A tyrosine on one strand of the target sits between two binding loops of a nanobody, its backbone meeting CDR2 and its ring meeting CDR3. The target is an AsnC family transcriptional regulator from Pseudoruegeria sp. SK021. All structures and binding outcomes here come from computation, and none has been measured.

Target: MNCVFVQIRCVPGTTYKVADEITLRELHSELYSTSGNFDLLLKLYVPDGVDIGKFINDNLLDIKGIERTLTTLTFKAF

Starting nanobody: QVQLVESGGGLVQAGGSLRLSCAASGSTYPPHPFGWYRQAPGKQRDFLAVIYLGGSTWYADSVKGRFTISRDNAKNTAYLQMNSLKVEDTAVYYCAALLDGPYMEDYWGQGTQVTVSS

This is the structural model for those sequences.
């Protein structure tokens, strides 16, 4: 499994609705509201040997209220 | 000590069905996620399916519609139902799970052989 962080910018007023939908899917390990240029920070685990972009598209990007995302791959936890 | 044990492999005729099990032991929390992989001789290990704690699933295109992943959280067990088996499905099948959420440590089973005969 690969750890991936996704920062999510939501349409104004939709952040809690987007967070609720992510929670219902139970894909995430951790989910936080954040300040700055994004509204949510999502930690999730993606299977090894797969197209991470396709995974994100199929499992996340159909949620109404998401304007844009920024995906950060990780290599090692300390 | 955390362990994953695959079972249910064997010899099956093409067009047949087989159900694999992956039991996790040594953890007080359900594994999340569970994944199934396979490796044929001389090939790289291929992803097949993943299931998350709440039951969300995602499949490799090569097995979508033929294979179904499921889980029983009370038993800390994942299942792979394999239908319409082909000779090309012959491989060692591996279960993987993430049991310690804040750390990127995967656990792997030792594998179970599936052989599909024509």
């Amino acid at each position: 499994m690969n750890c991936v962080f996704v920062q999510i910018r939501c349409v104004p007023g939709t952040t809690y609705k987007v967070a609720d939908e992510i929670t219902l899917r139970e894909l995430h390990s951790e989910l936080y509201s954040t300040s700055g240029n994004f509204d949510l920070l999502l930690k999730l685990y993606v299977p090894d040997g797969v197209d991470i972009g396709k995974f994100i598209n199929d499992n996340l990007l159909d949620i109404k209220g998401i304007e844009r995302t920024l995906t950060t791959l990780t290599f090692k936890a300390f | 000590q955390v362990q994953l044990v695959e079972s249910g492999g064997g010899l099956v005729q093409a067009g047949g069905s087989l159900r694999l099990s992956c039991a996790a032991s040594g953890s007080t929390y359900p594994p999340h996620p569970f994944g199934w992989y396979r490796q044929a001789p001389g090939k790289q290990r291929d992803f097949l399916a993943v299931i998350y704690l709440g039951g969300s699933t995602w499949y490799a295109d090569s097995v979508k519609g033929r294979f179904t992943i499921s889980r029983d959280n009370a038993k800390n067990t994942a299942y792979l139902q394999m239908n319409s088996l082909k000779v090309e499905d012959t491989a060692v099948y591996y279960c993987a799970a993430l049991l310690d959420g804040p750390y990127m440590e995967d656990y792997w089973g030792q594998g179970t052989q599936v052989t599909v005969s024509s």

Numbering is sequential along each chain, not by an antibody scheme. Mutations are always in the nanobody, and each design is compared with its parent, the best design so far.

## Design 1

Q: Gly35 in CDR1 grazes the target's Met1, and Leu98 in CDR3 packs against target Met1 and Tyr45. What do Gly35Val and Leu98Ile do?

A: Predicted binding is about the same, and the parent stays. Ile98 keeps both partners, while Val35 rests on target Met1 and Pro47 with no evident benefit.

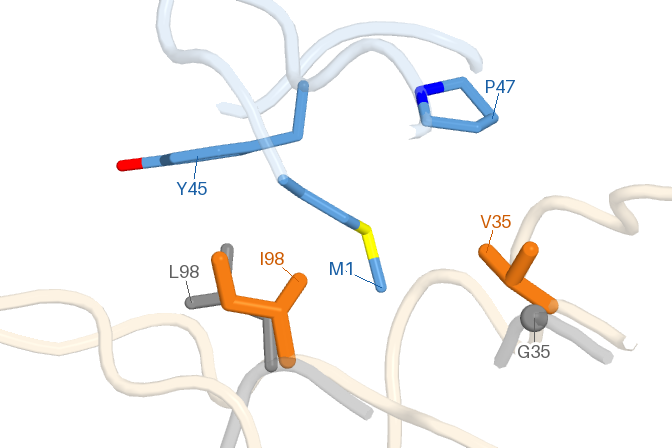
Gly35Val and Leu98Ile near Met1, Tyr45 and Pro47, with old side chains gray, new ones orange and target residues blue. Each close-up shows one of several predicted models, with close polar atoms joined by dashes; the text goes by what most predictions agree on, which may be fewer bonds.

## Design 2

Q: In CDR2, Tyr52 packs against target Leu27 and Phe55 and hydrogen-bonds to the Tyr45 backbone, while Leu53 brushes Glu26. Asp106 in CDR3 bonds to the target's Met1 backbone. What follows from Tyr52Leu, Leu53Arg and Asp106Ala?

A: The design is predicted to bind much more weakly, with no reliable placement. Leucine and alanine cannot make those side-chain hydrogen bonds, though no single mutation can be blamed.

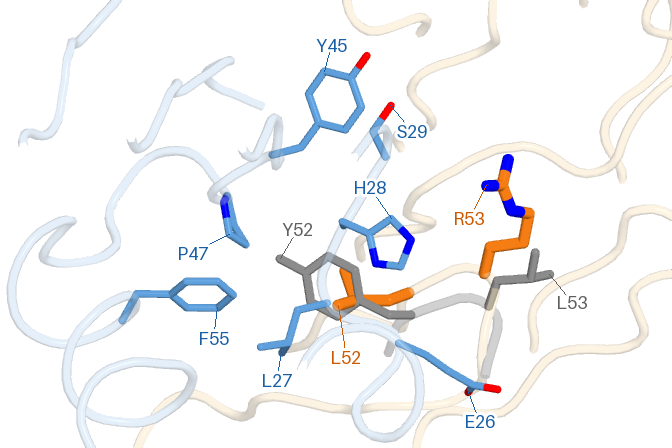
Tyr52Leu and Leu53Arg near target Glu26, Leu27, Tyr45 and Phe55.

## Design 3

Q: Trp58 in CDR2 covers target Val50, Lys54 and Phe55 and hydrogen-bonds to Asp58. How does Trp58Tyr fare?

A: Predicted binding is weaker. Tyrosine keeps the hydrogen bond but loses Lys54, so the smaller ring probably covers this helix less well here.

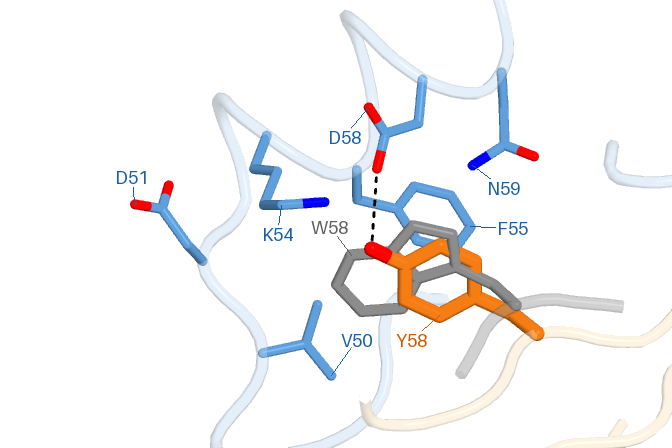
Trp58Tyr beside target Val50, Lys54, Phe55 and Asp58.

## Design 4

Q: Gly35 and Leu98 adjoin target Met1, and Tyr52 lies against target Leu27 and Phe55. What about Gly35Asp, Tyr52Arg and Leu98Val?

A: The predicted effect is negative. Asp35 touches Met1 and Val98 keeps leucine's partners, but Arg52 trades tyrosine's contacts for target Glu26 and Asn59. Leaving the hydrophobic patch may be part of the cost.

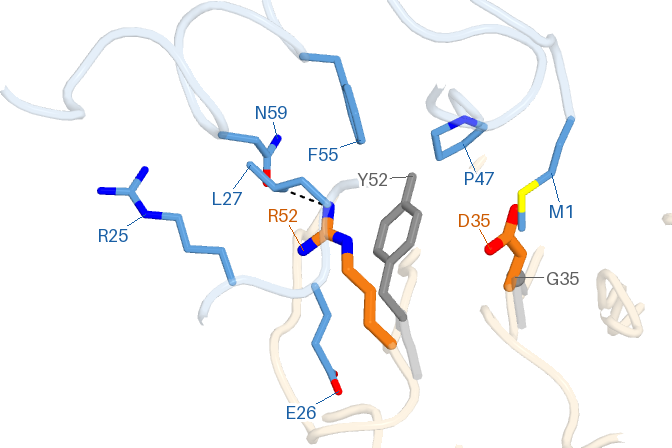
Tyr52Arg and Gly35Asp with target Met1, Glu26, Phe55 and Asn59.

## Design 5

Q: Phe34 in CDR1 hardly touches target Met1. Does Phe34Gly matter?

A: Predicted binding is far weaker, and the complex is uncertain. Target contacts do not explain this. The ring probably supports the nanobody's own core.

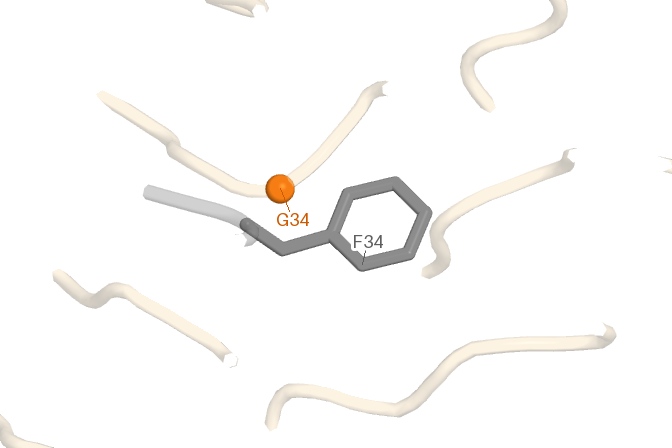
Phe34Gly, with no target residue close enough to draw.

## Design 6

Q: Tyr52 and Trp58 both lean on the target's Phe55. What happens with Tyr52Lys and Trp58Arg?

A: The nanobody is predicted to bind far more weakly and finds no dependable position. Flexible, charged chains are probably poor substitutes for rings on this greasy surface.

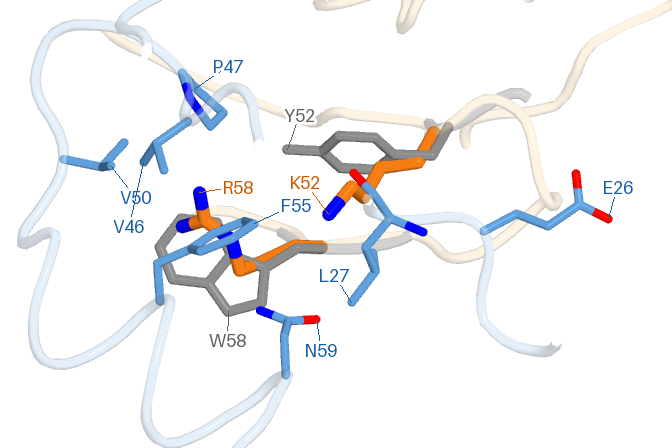
Tyr52Lys and Trp58Arg laid onto the parent's pose, near target Leu27, Val50 and Phe55.

## Design 7

Q: Ser56 in CDR2 hydrogen-bonds to the target's Arg25 backbone and touches Leu27. What does Ser56Leu change?

A: The predicted effect is neutral, so the parent stays. Leu56 lacks the bond and packs against Leu27, which Tyr52 no longer touches. Serine's bond seems dispensable.

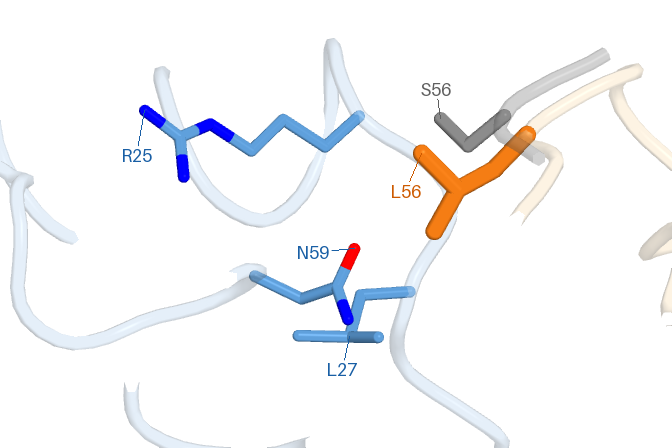
Ser56Leu beside target Arg25 and Leu27.

## Design 8

Q: Phe34 skims target Met1, while Tyr52 and Ser56 share target Leu27. How do Phe34Leu, Tyr52Glu and Ser56Thr fare?

A: Predicted binding is much weaker, with no trustworthy pose. A carboxylate among hydrophobic residues and a smaller core residue are both plausible causes.

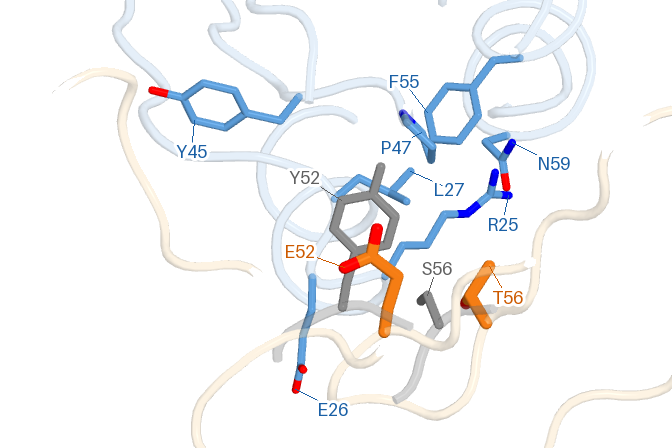
Tyr52Glu and Ser56Thr near target Arg25, Leu27 and Phe55.

## Design 9

Q: Ser56 bonds to the target's Arg25 backbone, Trp58 covers target Phe55, and Tyr103 in CDR3 has no lasting contact. What comes of Ser56Gly, Trp58Tyr and Tyr103Ile?

A: This design is predicted to bind more tightly and becomes the parent. Gly56 makes a backbone-to-backbone hydrogen bond with target Glu26, Tyr58 packs against Phe55, Asp58 and Asn59, and Ile103 stays clear. The nanobody's Asp100 also bonds to target Tyr45. Since Trp58Tyr alone was unfavorable, its companions probably supply or enable the gain.

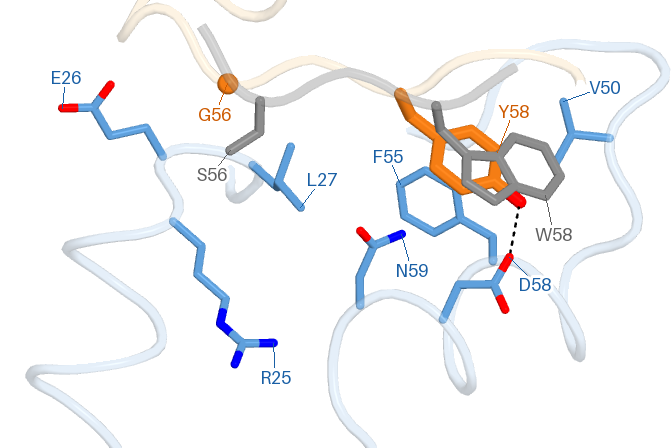
Trp58Tyr and Ser56Gly with target Glu26, Phe55, Asp58 and Asn59.

## Design 10

Q: Met104 in CDR3 packs against target Cys3 and Tyr45. What does Met104Arg do?

A: Predicted binding is essentially unchanged, and methionine stays. Arg104 hydrogen-bonds to Tyr45 but loses Cys3 and nears the target's positive Lys43, effects that may cancel.

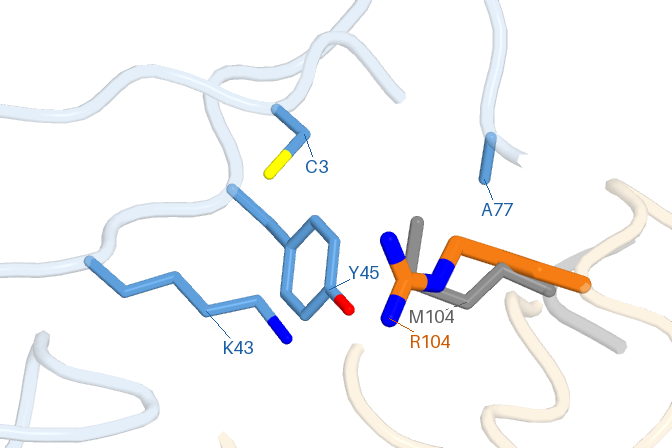
Met104Arg among target Cys3, Lys43 and Tyr45.

## Design 11

Q: Tyr52 now packs against target Leu27, Tyr45 and Phe55, and Asp106 bonds to the target's Met1 backbone. What about Tyr52Leu with Asp106Glu?

A: The predicted effect is strongly negative, and no pose is convincing. Losing tyrosine's ring and hydroxyl is the likelier cause, since glutamate preserves aspartate's chemistry.

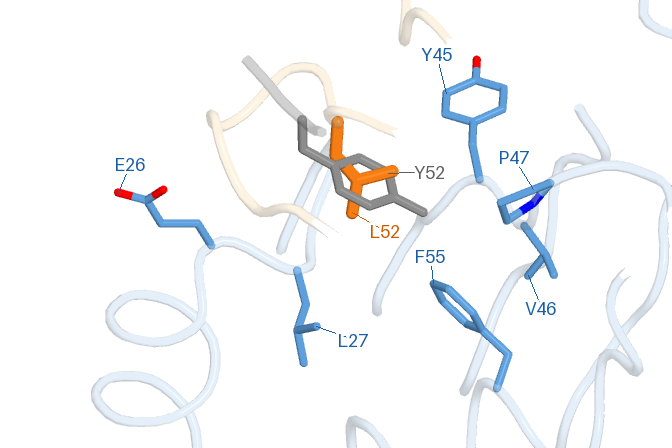
Tyr52Leu near target Leu27, Tyr45 and Phe55.

## Design 12

Q: Pro33 in CDR1 touches target Met1 and Tyr45. Asp106 holds Met1, close to the target's like-charged Asp48. How do Pro33Leu and Asp106Glu fare?

A: Predicted binding is stronger, and both carry forward. Leu33 packs against Met1, Glu106 keeps the backbone bond, and the nanobody's Asp100 lets go of Tyr45. These contacts do not explain the gain, but the result strengthens the case against Tyr52Leu in Design 11.

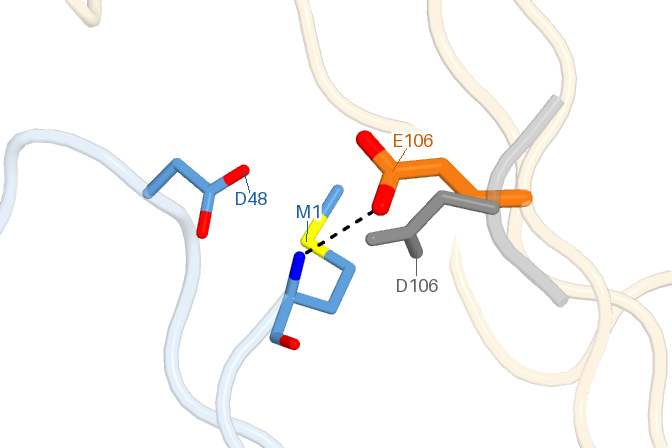
Asp106Glu beside target Met1 and Asp48.

## Design 13

Q: Gly55 in CDR2 grazes target Glu26, Tyr58 engages target Val50, Phe55 and Asp58, and Leu98 meets target Met1 and Tyr45. What follows from Gly55Lys, Tyr58Ser and Leu98Phe?

A: The design is predicted to bind much more weakly. Lys55 finds no steady partner, Ser58 scarcely reaches the target, Phe98 loses Tyr45, and Gly56 loses its backbone bond. Several losses probably add up.

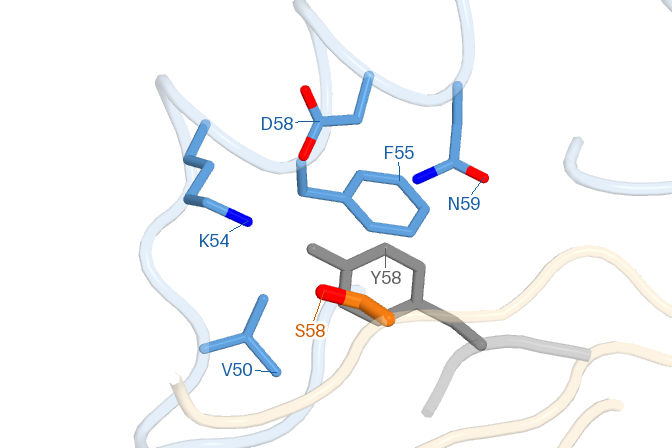
Tyr58Ser facing target Val50, Phe55 and Asp58.

## Design 14

Q: Leu98 rests against target Met1 and Tyr45. What does Leu98Val do alone?

A: Predicted binding holds level, and leucine stays. Valine keeps both contacts, suggesting some latitude in size. The nanobody's Asp100 gains bonds to target Ser29 and Lys43, perhaps offset by nearby Glu30.

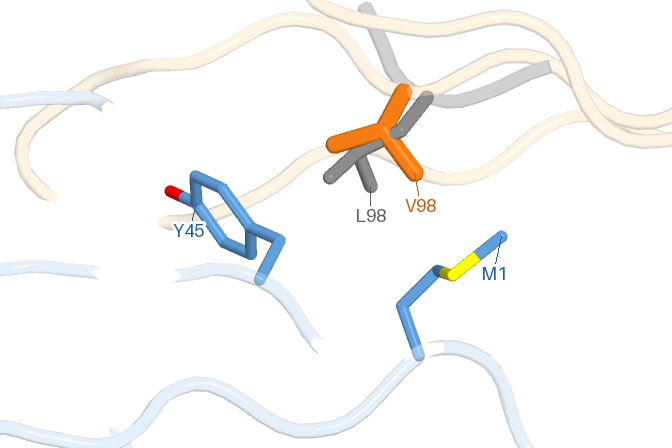
Leu98Val against target Met1 and Tyr45.

## Design 15

Q: In this parent, Met104 touches only the target's Tyr45. How does Met104Arg fare here?

A: The predicted effect is positive, giving a new parent. Arg104 packs against target Cys3 and Tyr45 and hydrogen-bonds to Tyr45. The nanobody's Asp100 bonds to target Ser29 and forms a salt bridge with Lys43, possibly easing repulsion between that lysine and the arginine. The contrast with Design 10 suggests that Leu33, Glu106 or both change the setting.

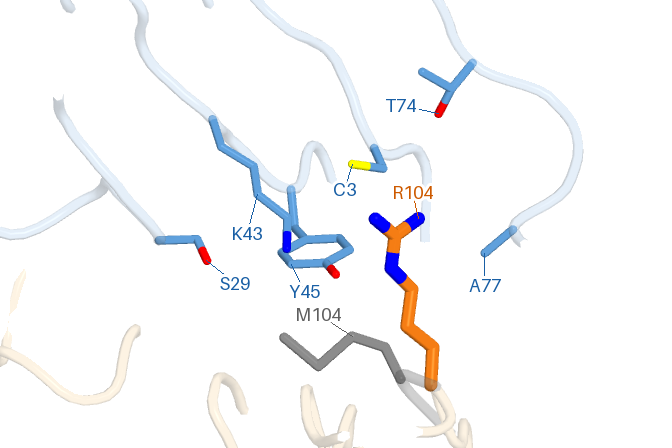
Met104Arg with target Cys3, Ser29, Lys43 and Tyr45.

## Design 16

Q: Gly56 pairs its backbone with that of target Glu26. What does Gly56Ser do?

A: Predicted binding is far weaker, so glycine stays. Serine returns to target Arg25 and Leu27, the Glu26 bond disappears, and Tyr58 loses target Asn59. Glycine probably permits a close backbone approach that a side chain obstructs.

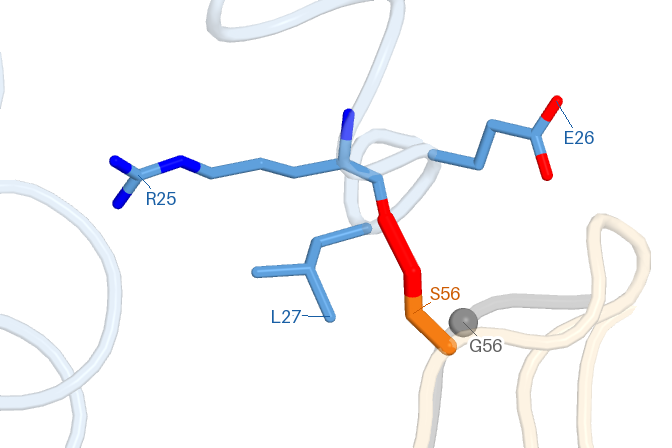
Gly56Ser beside target Arg25, Glu26 and Leu27.

## What the target wants

The best overall is Design 15, predicted to bind much more tightly than the starting nanobody. It carries Pro33Leu, Ser56Gly, Trp58Tyr, Tyr103Ile, Met104Arg and Asp106Glu.

Final nanobody: QVQLVESGGGLVQAGGSLRLSCAASGSTYPPHLFGWYRQAPGKQRDFLAVIYLGGGTYYADSVKGRFTISRDNAKNTAYLQMNSLKVEDTAVYYCAALLDGPIREEYWGQGTQVTVSS

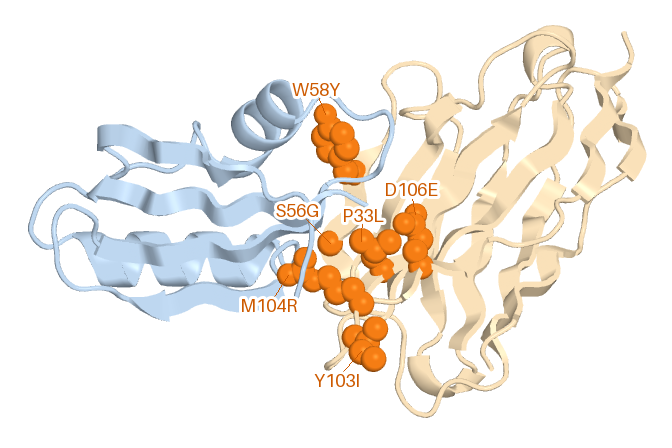
The final complex, with the target pale blue, the nanobody pale orange and mutated side chains as orange spheres.

In CDR2, the predictions favor Tyr52 and a hydrogen-bonding aromatic at 58 around target Phe55, with Gly56 against the target's Glu26 backbone. In CDR3, they favor an aliphatic residue at 98 and, alongside Leu33 and Glu106, Arg104 on target Tyr45, with Asp100 facing target Lys43. An acid at 106 holds the target's Met1 backbone. Framework Tyr37 and Phe47 meet the target's loop from Pro47 to Val50, though neither was varied.

The predictions argue against glycine at 34, serine at 56 in the final setting, and small or charged residues at 58. Every design lacking Tyr52 also fares worse. The evidence against those replacements at 52 and 58, however, comes only from combined mutations.